# Shaping a minibinder against a thioesterase domain

The target, a thioesterase domain-containing protein from Actinomycetota: MAATLIVPPLARDCYPFTHPIRVRFSETDAMGVVHHASYLPWLEEARVALIAHGGHDYAEVHSNGLDLAVVEVNVRYRHAIRFGDAVTIHAGVGEISRTLLQIAYLLDVDGQTAATGVTAHACVNGDGRPLRVPEWLLALGEGTTALHR

The starting 70-residue minibinder: MKLLMKQEFRNGGFKMQYLSDDGKVVLFVFRKKGSKEATVVIQKDDEYVKFDIPKEKVDEFVEWFIKLVD

This is the structural model for those sequences.
């Protein structure tokens, strides 16, 4: 069953995590503009870094039989990104269900929102069969709503 | 209004998204890490407004809203 995608917030303080991206020349066309497909590896890099920030090395997670299979990607391209731009990806866990999670992203260039995105993932084993979202993934979502006084 | 997302956490935190019926306006309600206030964000297109509501004002506001719609 397809989940309804969340809407990525535009307010940066809704995101608990940031990750810098260095635009590679190979990611740009002859005009220096980043190709729309190049954003997807950046989202993956930010997602892996977010998980590592939560204390879980993704290579180790994968070797222990858990994978986050991409089920859906939505990207809204708002302003072109060019070679030489300093890109910061704001990222955070959005919705979490028993077997699915969504991650929201905001790509910032010099204070402007260049793009927003959402990725939806199924937690799967090495055979591609669904697993429950583990507790430590649920805890990653708490970074935007901690209730400590 | 349509609930897009609700996430509750073990530490008692939560975050929610509501979508307007026309699909153009999103309301985010959540509590920032370390804050004693509820944060409300209203977002449309490329714009948003944000404000915080202290706990004591939340209780007051809810009480009046209940009376308003009765």
């Amino acid at each position: 069953m397809a989940a309804t995608l969340i809407v990525p917030p535009l307010a940066r303080d809704c995101y608990p995590f940031t990750h810098p991206i260095r635009v590679r020349f190979s990611e740009t066309d002859a005009m220096g503009v980043v190709h729309h497909a190049s954003y997807l590896p950046w989202l993956e890099e930010a997602r892996v870094a977010l998980i590592a920030h939560g204390g879980h090395d993704y290579a180790e997670v994968h070797s222990n039989g858990l994978d986050l299979a991409v089920v859906e990607v939505n990207v809204r391209y708002r302003h072109a990104i060019r070679f030489g731009d300093a890109v910061t990806i704001h990222a955070g866990v959005g919705e979490i269900s028993r077997t699915l999670l969504q991650i929201a992203y905001l790509l910032d260039v010099d204070g402007q929102t260049a793009a927003t995105g959402v990725t939806a993932h199924a937690c799967v084993n090495g055979d591609g069969r669904p697993l429950r979202v583990p507790e430590w993934l649920l805890a990653l979502g708490e970074g935007t709503t901690a209730l400590h006084r | 209004m349509k609930l897009l997302m609700k996430q509750e956490f073990r530490n008692g935190g939560f975050k929610m998204q509501y979508l307007s019926d026309d699909g153009k306006v999103v309301l985010f309600v959540f509590r920032k890490k370390g804050s004693k206030e509820a944060t409300v964000v209203i977002q449309k297109d490329d714009e948003y407004v944000k404000f915080d509501i202290p706990k004591e004002k939340v209780d007051e506001f809810v009480e009046w809203f209940i009376k308003l719609v009765d």

The site spans the target's N-terminal stretch from Thr4 to Pro16, a strand at Val93 to Glu95, and a helix around Leu138 that leads into the C-terminal tail. Every structure and binding outcome here is computed rather than measured. The starting design has no reliable pose on the target.

## The first strand and its neighbours

The first trial makes p.Gln7Arg and p.Lys50Ile, in the binder's first and fifth strands, where no contacts can yet be assigned. Predicted binding is essentially unchanged, and the starting design stays. Arg7 reaches target Ile96, Gly141 and the Leu138 backbone, and Ile50 meets Asp13, to no evident benefit.

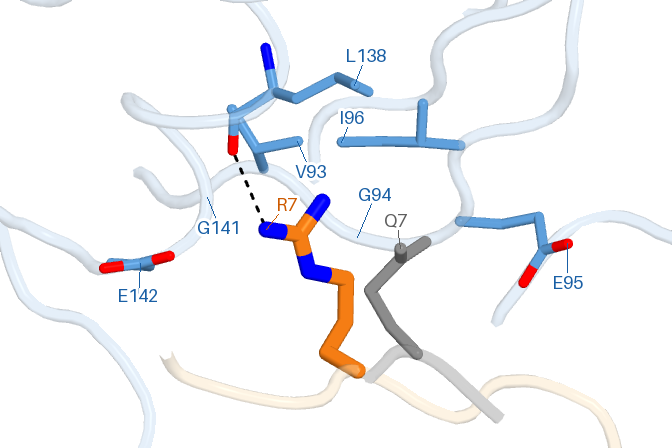
The p.Gln7Arg replacement near target Ile96, Leu138 and Gly141, with the old side chain gray, the new one orange and target residues blue. Dashes in these pictures mark polar contacts in a single prediction; a bond that most other predictions lack is treated as absent in the text.

Still without starting contacts, the next trial combines p.Phe9Trp, p.Leu19Gln and p.Phe28Pro across the first three strands. Predicted binding is stronger, and all three are kept. Trp9 rests against target Glu142, while Gln19 and Pro28 only graze Val7 and Pro9. The larger ring may help, though it is not tested alone.

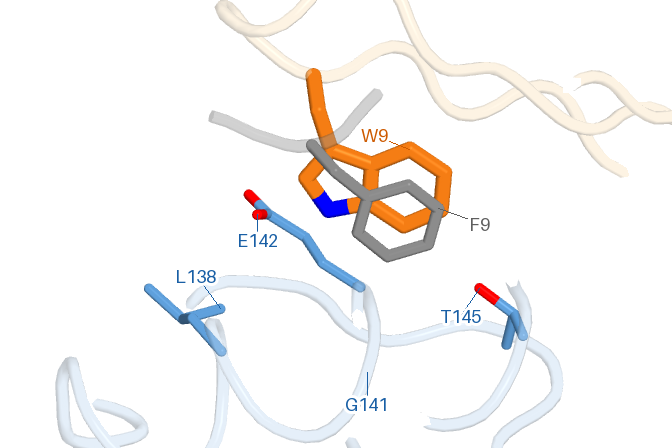
The p.Phe9Trp replacement beside target Leu138, Gly141 and Glu142.

## The sheet facing target Val7 to Cys14

Binder Val26 lies against target Val7, Glu47 brushes Leu10, and Tyr48 covers Leu10 and Ala11. With p.Val26Pro, p.Glu47Val and p.Tyr48Phe, the design is predicted to bind far more weakly than the best design so far. No dependable pose remains. Proline removes a backbone NH and may disrupt the third strand.

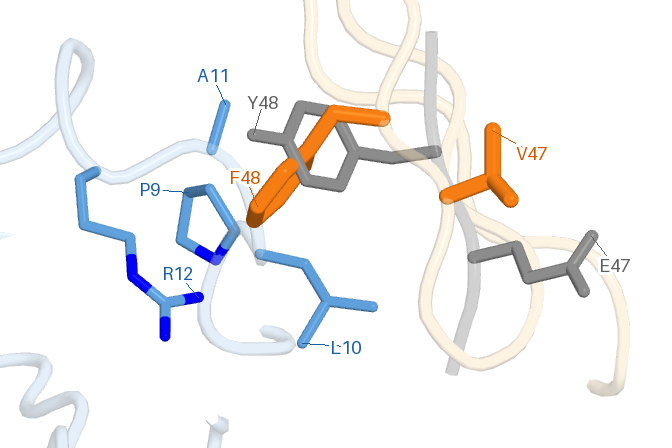
The p.Tyr48Phe and p.Glu47Val replacements, overlaid on the earlier pose near target Leu10 and Ala11.

Next, p.Phe30Tyr alters a third-strand ring touching target Cys14 and Leu147, while p.Tyr48Lys removes the ring over Leu10 and Ala11. The pair is expected to hurt and is dropped. The pose becomes uncertain, so contacts offer no explanation.

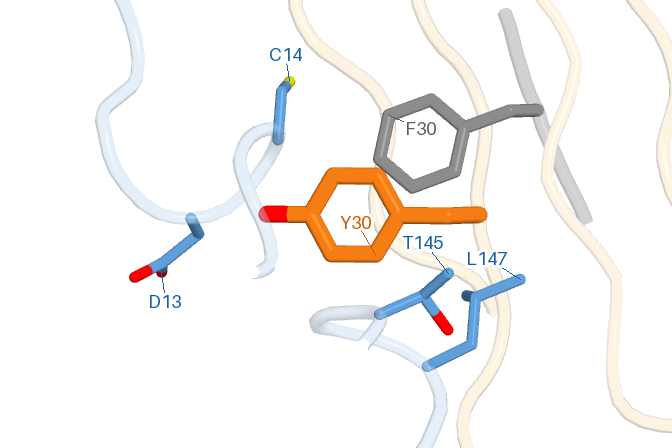
The p.Phe30Tyr replacement near target Cys14 and Leu147.

Binder loop residue Asn11 hydrogen-bonds to target Glu142, Thr39 has no consistent partner, and Tyr48 still covers Leu10 and Ala11. After p.Asn11Gln, p.Thr39Phe and p.Tyr48Asp, predicted binding is much weaker, so none is kept. Again there is no reliable pose; a short, charged aspartate may suit that nonpolar patch poorly.

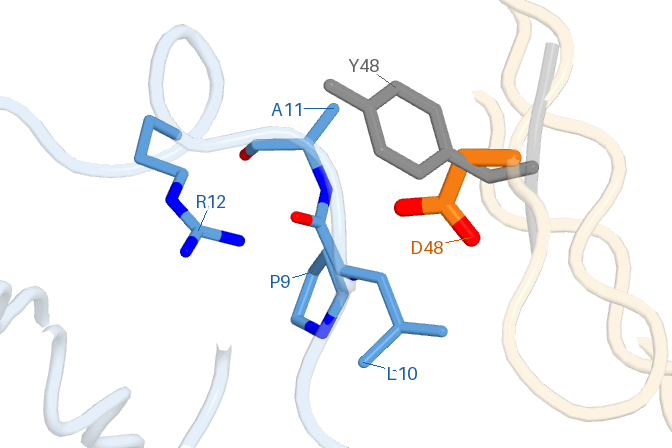
The p.Tyr48Asp replacement, overlaid on the earlier pose near target Leu10 and Ala11.

Binder Lys15, in the second strand, hydrogen-bonds to the target's Val93 and Gly94 backbone and touches Thr145. A trial joins p.Lys15Val to p.Phe30Tyr and p.Tyr48Glu, at the two rings just described. This variant is predicted to bind more weakly and is set aside. The binder shifts: Val15 meets target Cys14, Tyr30 meets Asp13 and Cys14, and Glu48 scarcely reaches Leu10 and Ala11. Valine cannot make lysine's hydrogen bonds, which may contribute.

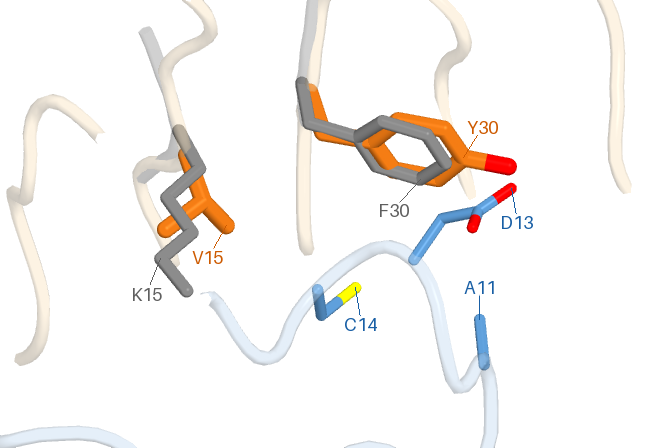
The p.Lys15Val and p.Phe30Tyr replacements near target Asp13 and Cys14, with the earlier binder overlaid on the new pose.

## The target's two terminal stretches

Binder Leu4 only skims target Thr4, Leu5 and Val7, while Phe30 sits against Cys14 and Leu147. Making p.Leu4Val and p.Phe30Lys gives much stronger predicted binding, and this becomes the best design so far. In a shifted pose, Val4 settles against target Thr4 and Ile6, and Lys30 just grazes Asp13. Binder Gln19 gains hydrogen bonds to the Leu5 and Val7 backbone. The gain probably reflects this reseating, which either replacement could drive.

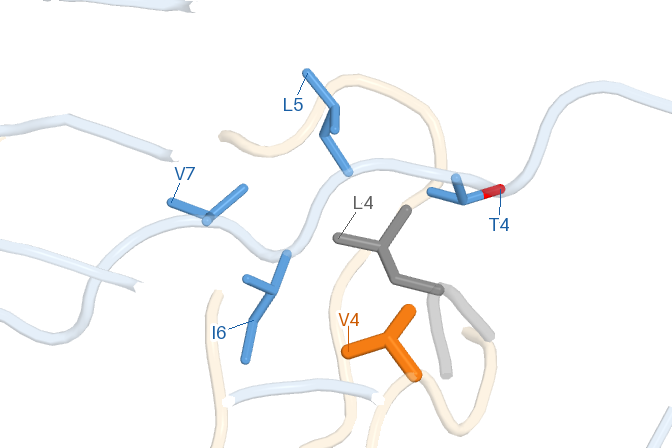
The p.Leu4Val replacement beside target Thr4 to Val7.

Binder Trp9 now touches target Glu142 and Gly143 and hydrogen-bonds to the Glu142 backbone, while Gln19 holds the Leu5 and Val7 backbone. Together, p.Trp9Phe and p.Gln19Lys are expected to hurt badly, and both are discarded. Phe9 touches Gly141 and Glu142 but lacks tryptophan's ring NH, and Lys19 keeps only the Leu5 bond. Lost backbone anchoring is a plausible cause.

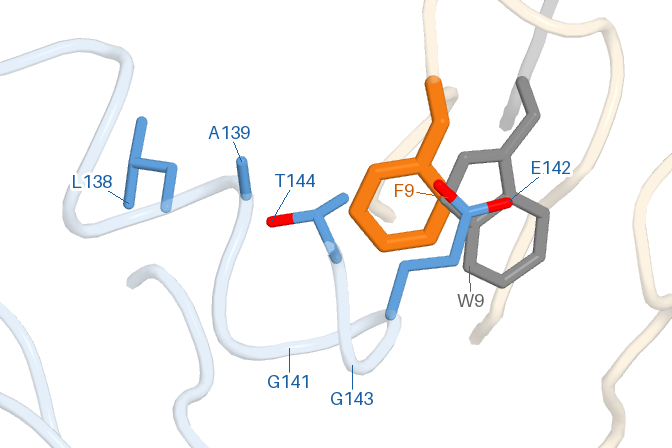
The p.Trp9Phe replacement near target Gly141, Glu142 and Gly143.

Binder Glu8 and Arg10 lightly touch target Thr145 and Thr144, and Asp46 forms a salt bridge with Arg78. The replacements p.Glu8Asn, p.Arg10Lys and p.Asp46Glu are expected to help, and all carry forward. Asn8 and Lys10 pair backbone to backbone with target Leu147 and Thr145. Glu46 keeps the bridge, and binder Lys15 gains one with Glu142. The tail seems to lie along the binder like an extra strand, although backbone bonds do not reveal which side chain is responsible.

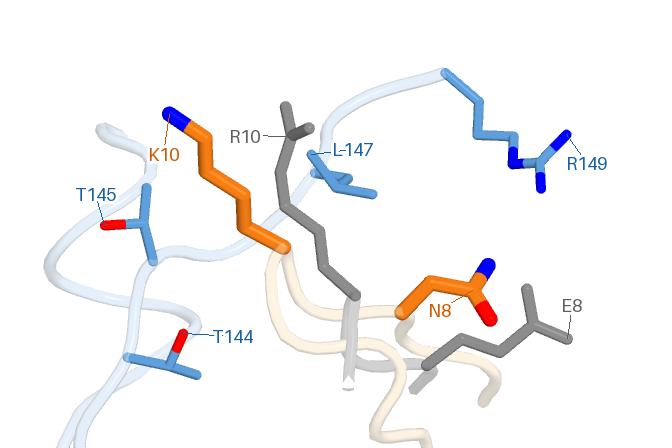
The p.Arg10Lys and p.Glu8Asn replacements beside target Thr145 and Leu147.

## The second strand and the loop near target Arg78

Binder Gln17 touches target Ile6 and hydrogen-bonds to the Val7 backbone; Asp45 and Glu47 brush Leu10. With p.Gln17Ser, p.Asp45Lys and p.Glu47Lys, predicted binding falls sharply, and the variant is dropped. Ser17 and Lys45 find no lasting partner, Lys47 still brushes Leu10, and the shifted binder loses its backbone bond with Leu147. Serine is probably too short to stand in for glutamine.

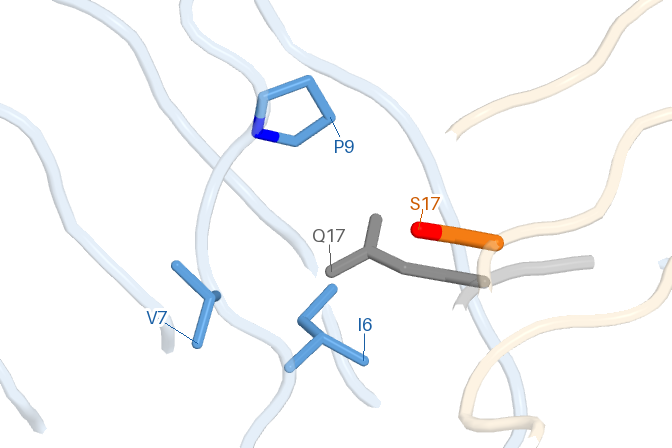
The p.Gln17Ser replacement near target Ile6 and Val7.

Another trial pairs p.Gln17Phe, at that same contact, with p.Glu46Lys, at the bridge to target Arg78. The result is predicted to bind far more weakly and is not kept. No trustworthy pose emerges. Phenylalanine cannot supply the side-chain hydrogen bond, and lysine may repel the arginine.

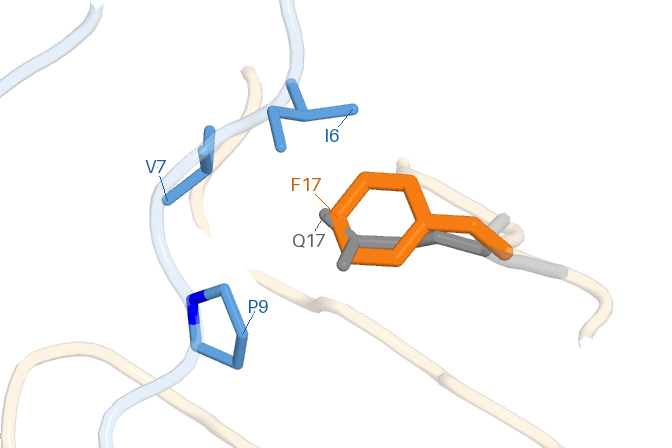
The p.Gln17Phe replacement, overlaid on the earlier pose near target Ile6 and Val7.

## Between the target's strand and its tail

Binder Gln7 lies against target Gly94 and Glu95 and hydrogen-bonds to the Glu95 and Leu138 backbone; Asn11 touches Thr144. Predicted binding is much weaker with p.Gln7Phe and p.Asn11His, so both are left behind. Phe7 makes only glancing contact, His11 has no regular partner, and binder Trp9 loses its bond to Leu138. A nonpolar ring seems ill suited to these backbone groups.

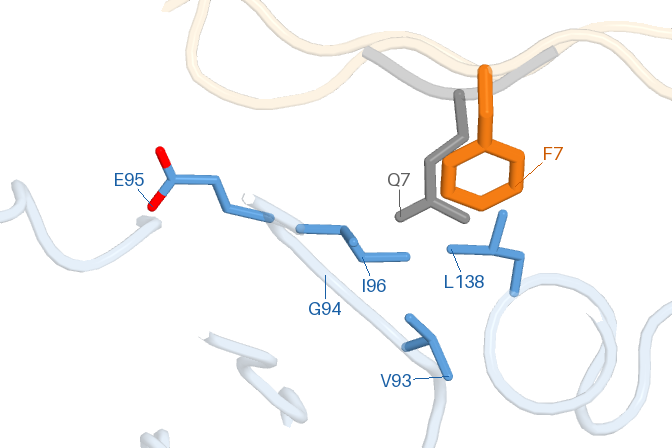
The p.Gln7Phe replacement near target Gly94, Glu95 and Leu138.

In the best design so far, binder Lys30 bridges to target Glu142 and Glu47 brushes Leu10. Introducing p.Lys30Gln and p.Glu47His is expected to hurt, and neither stays. Gln30 bonds to the Asp13 backbone instead, His47 remains peripheral, and binder Gln7 loses both its hydrogen bonds. Removing the charge pair may loosen neighbouring contacts.

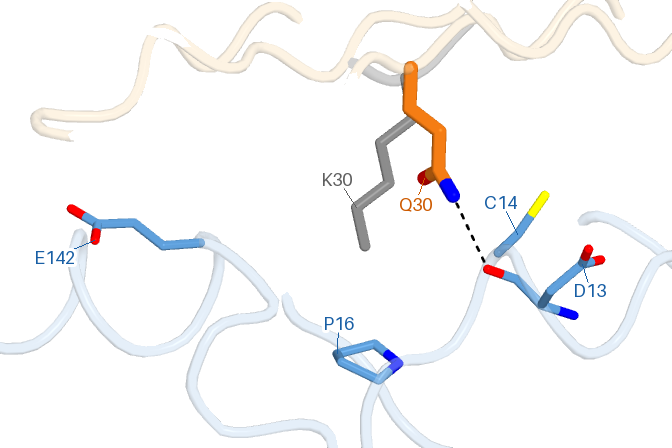
The p.Lys30Gln replacement near target Asp13 and Glu142.

Next come p.Lys6Ala, p.Gln7Ile and p.Lys10Thr. Binder Lys6 grazes target Glu95, Gln7 links Glu95 and Leu138, and Lys10 pairs with Thr145. Predicted binding is weaker, and the set is dropped. Thr10 preserves the pairing and adds hydrogen bonds, and the Ala6 backbone bonds to target Arg149, but Ile7 merely rests on Leu138. Losing the Gln7 bonds and binder Lys15's salt bridge may outweigh the additions.

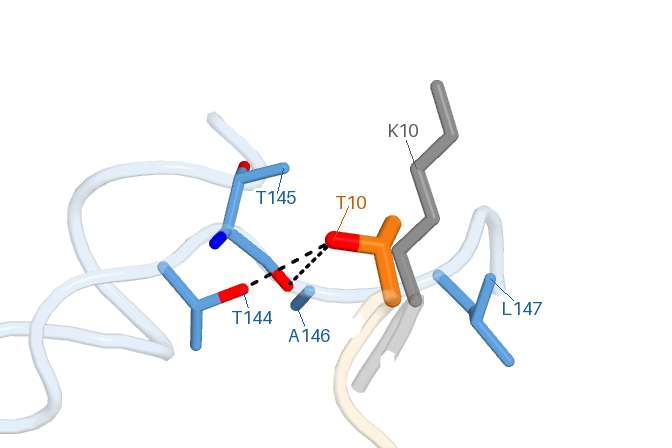
The p.Lys10Thr replacement beside target Thr144, Thr145 and Leu147.

Binder Trp9 bonds to the target's Leu138 backbone and contacts Ala139, Glu142, Thr144 and Ala146; Lys10 holds Thr145, and Gln19 holds Leu5 and Val7. Combining p.Trp9His, p.Lys10Glu and p.Gln19Val is expected to hurt greatly, and none is retained. His9 touches only Glu142, Glu10 comes away from the target, and Val19 touches Val7 without hydrogen bonds. Both ends of the interface appear to lose their hold.

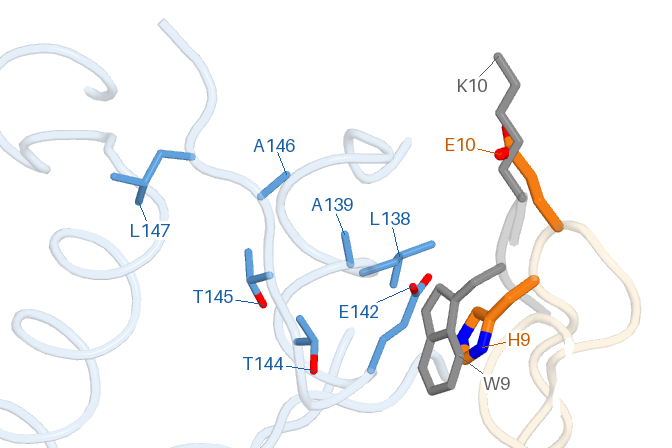
The p.Trp9His and p.Lys10Glu replacements near target Leu138, Glu142 and Thr145.

Binder Pro28 rests on target Cys14, Val41 on Ala11, and Gln7 links Glu95 and Leu138. With p.Gln7Pro, p.Pro28Leu and p.Val41Ala, the design is predicted to bind far more weakly and is discarded. It has no dependable pose to inspect. Proline lacks glutamine's amide side chain and could also distort the first strand.

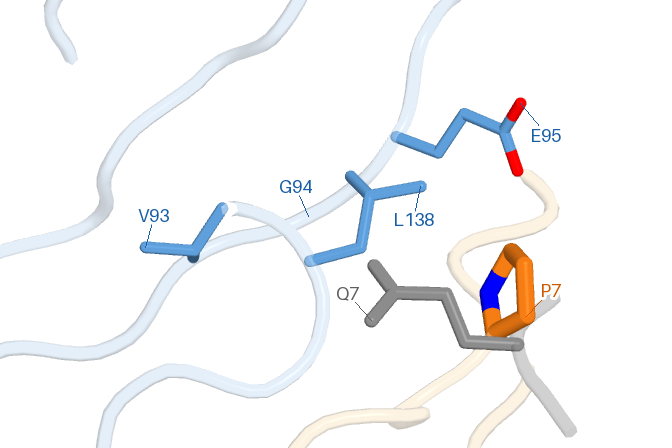
The p.Gln7Pro replacement, overlaid on the earlier pose near target Gly94, Glu95 and Leu138.

## The whole interface

The overall best design carries p.Leu4Val, p.Glu8Asn, p.Phe9Trp, p.Arg10Lys, p.Leu19Gln, p.Phe28Pro, p.Phe30Lys and p.Asp46Glu. It is predicted to bind far more tightly than the start, with a confidently modelled interface.

Its sequence: MKLVMKQNWKNGGFKMQYQSDDGKVVLPVKRKKGSKEATVVIQKDEEYVKFDIPKEKVDEFVEWFIKLVD

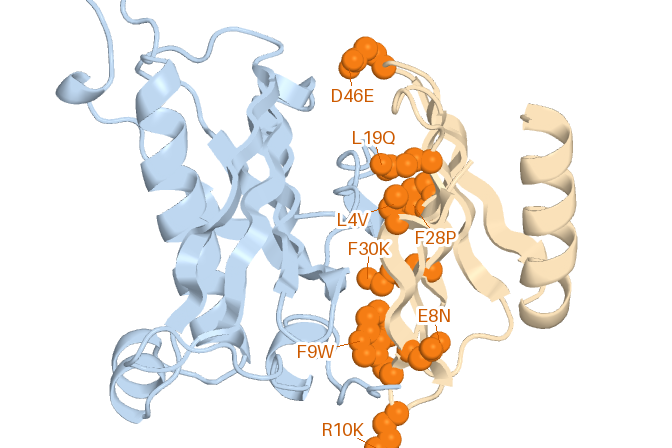
The final complex, with the target pale blue, the binder pale orange and side chains that differ from the start as orange spheres.

The predictions favor a binder that hydrogen-bonds to the target's exposed backbone. Glutamines at binder positions 17 and 19 hold the N-terminal stretch, Gln43 adds bonds to target Pro8 and Leu10, and Gln7 links Glu95 and Leu138. Binder position 9 suits tryptophan, with its broad ring and hydrogen-bond donor, while positions 8 and 10 pair with the tail through their backbone.

Around these, the models favor compact nonpolar residues at binder positions 4, 26, 28 and 41, and tyrosine at 48 over target Leu10 and Ala11. Charges are complementary: binder Lys15 and Lys30 face Glu142, Lys50 faces Asp13, and an acid at 46 faces Arg78.

The predictions argue against nonpolar substitutes for Gln7, Gln17 or Gln19, smaller rings at 9, replacing Tyr48, reversing the charge at 46, and proline at 7 or 26. Because every trial changes several residues, these preferences remain inferences.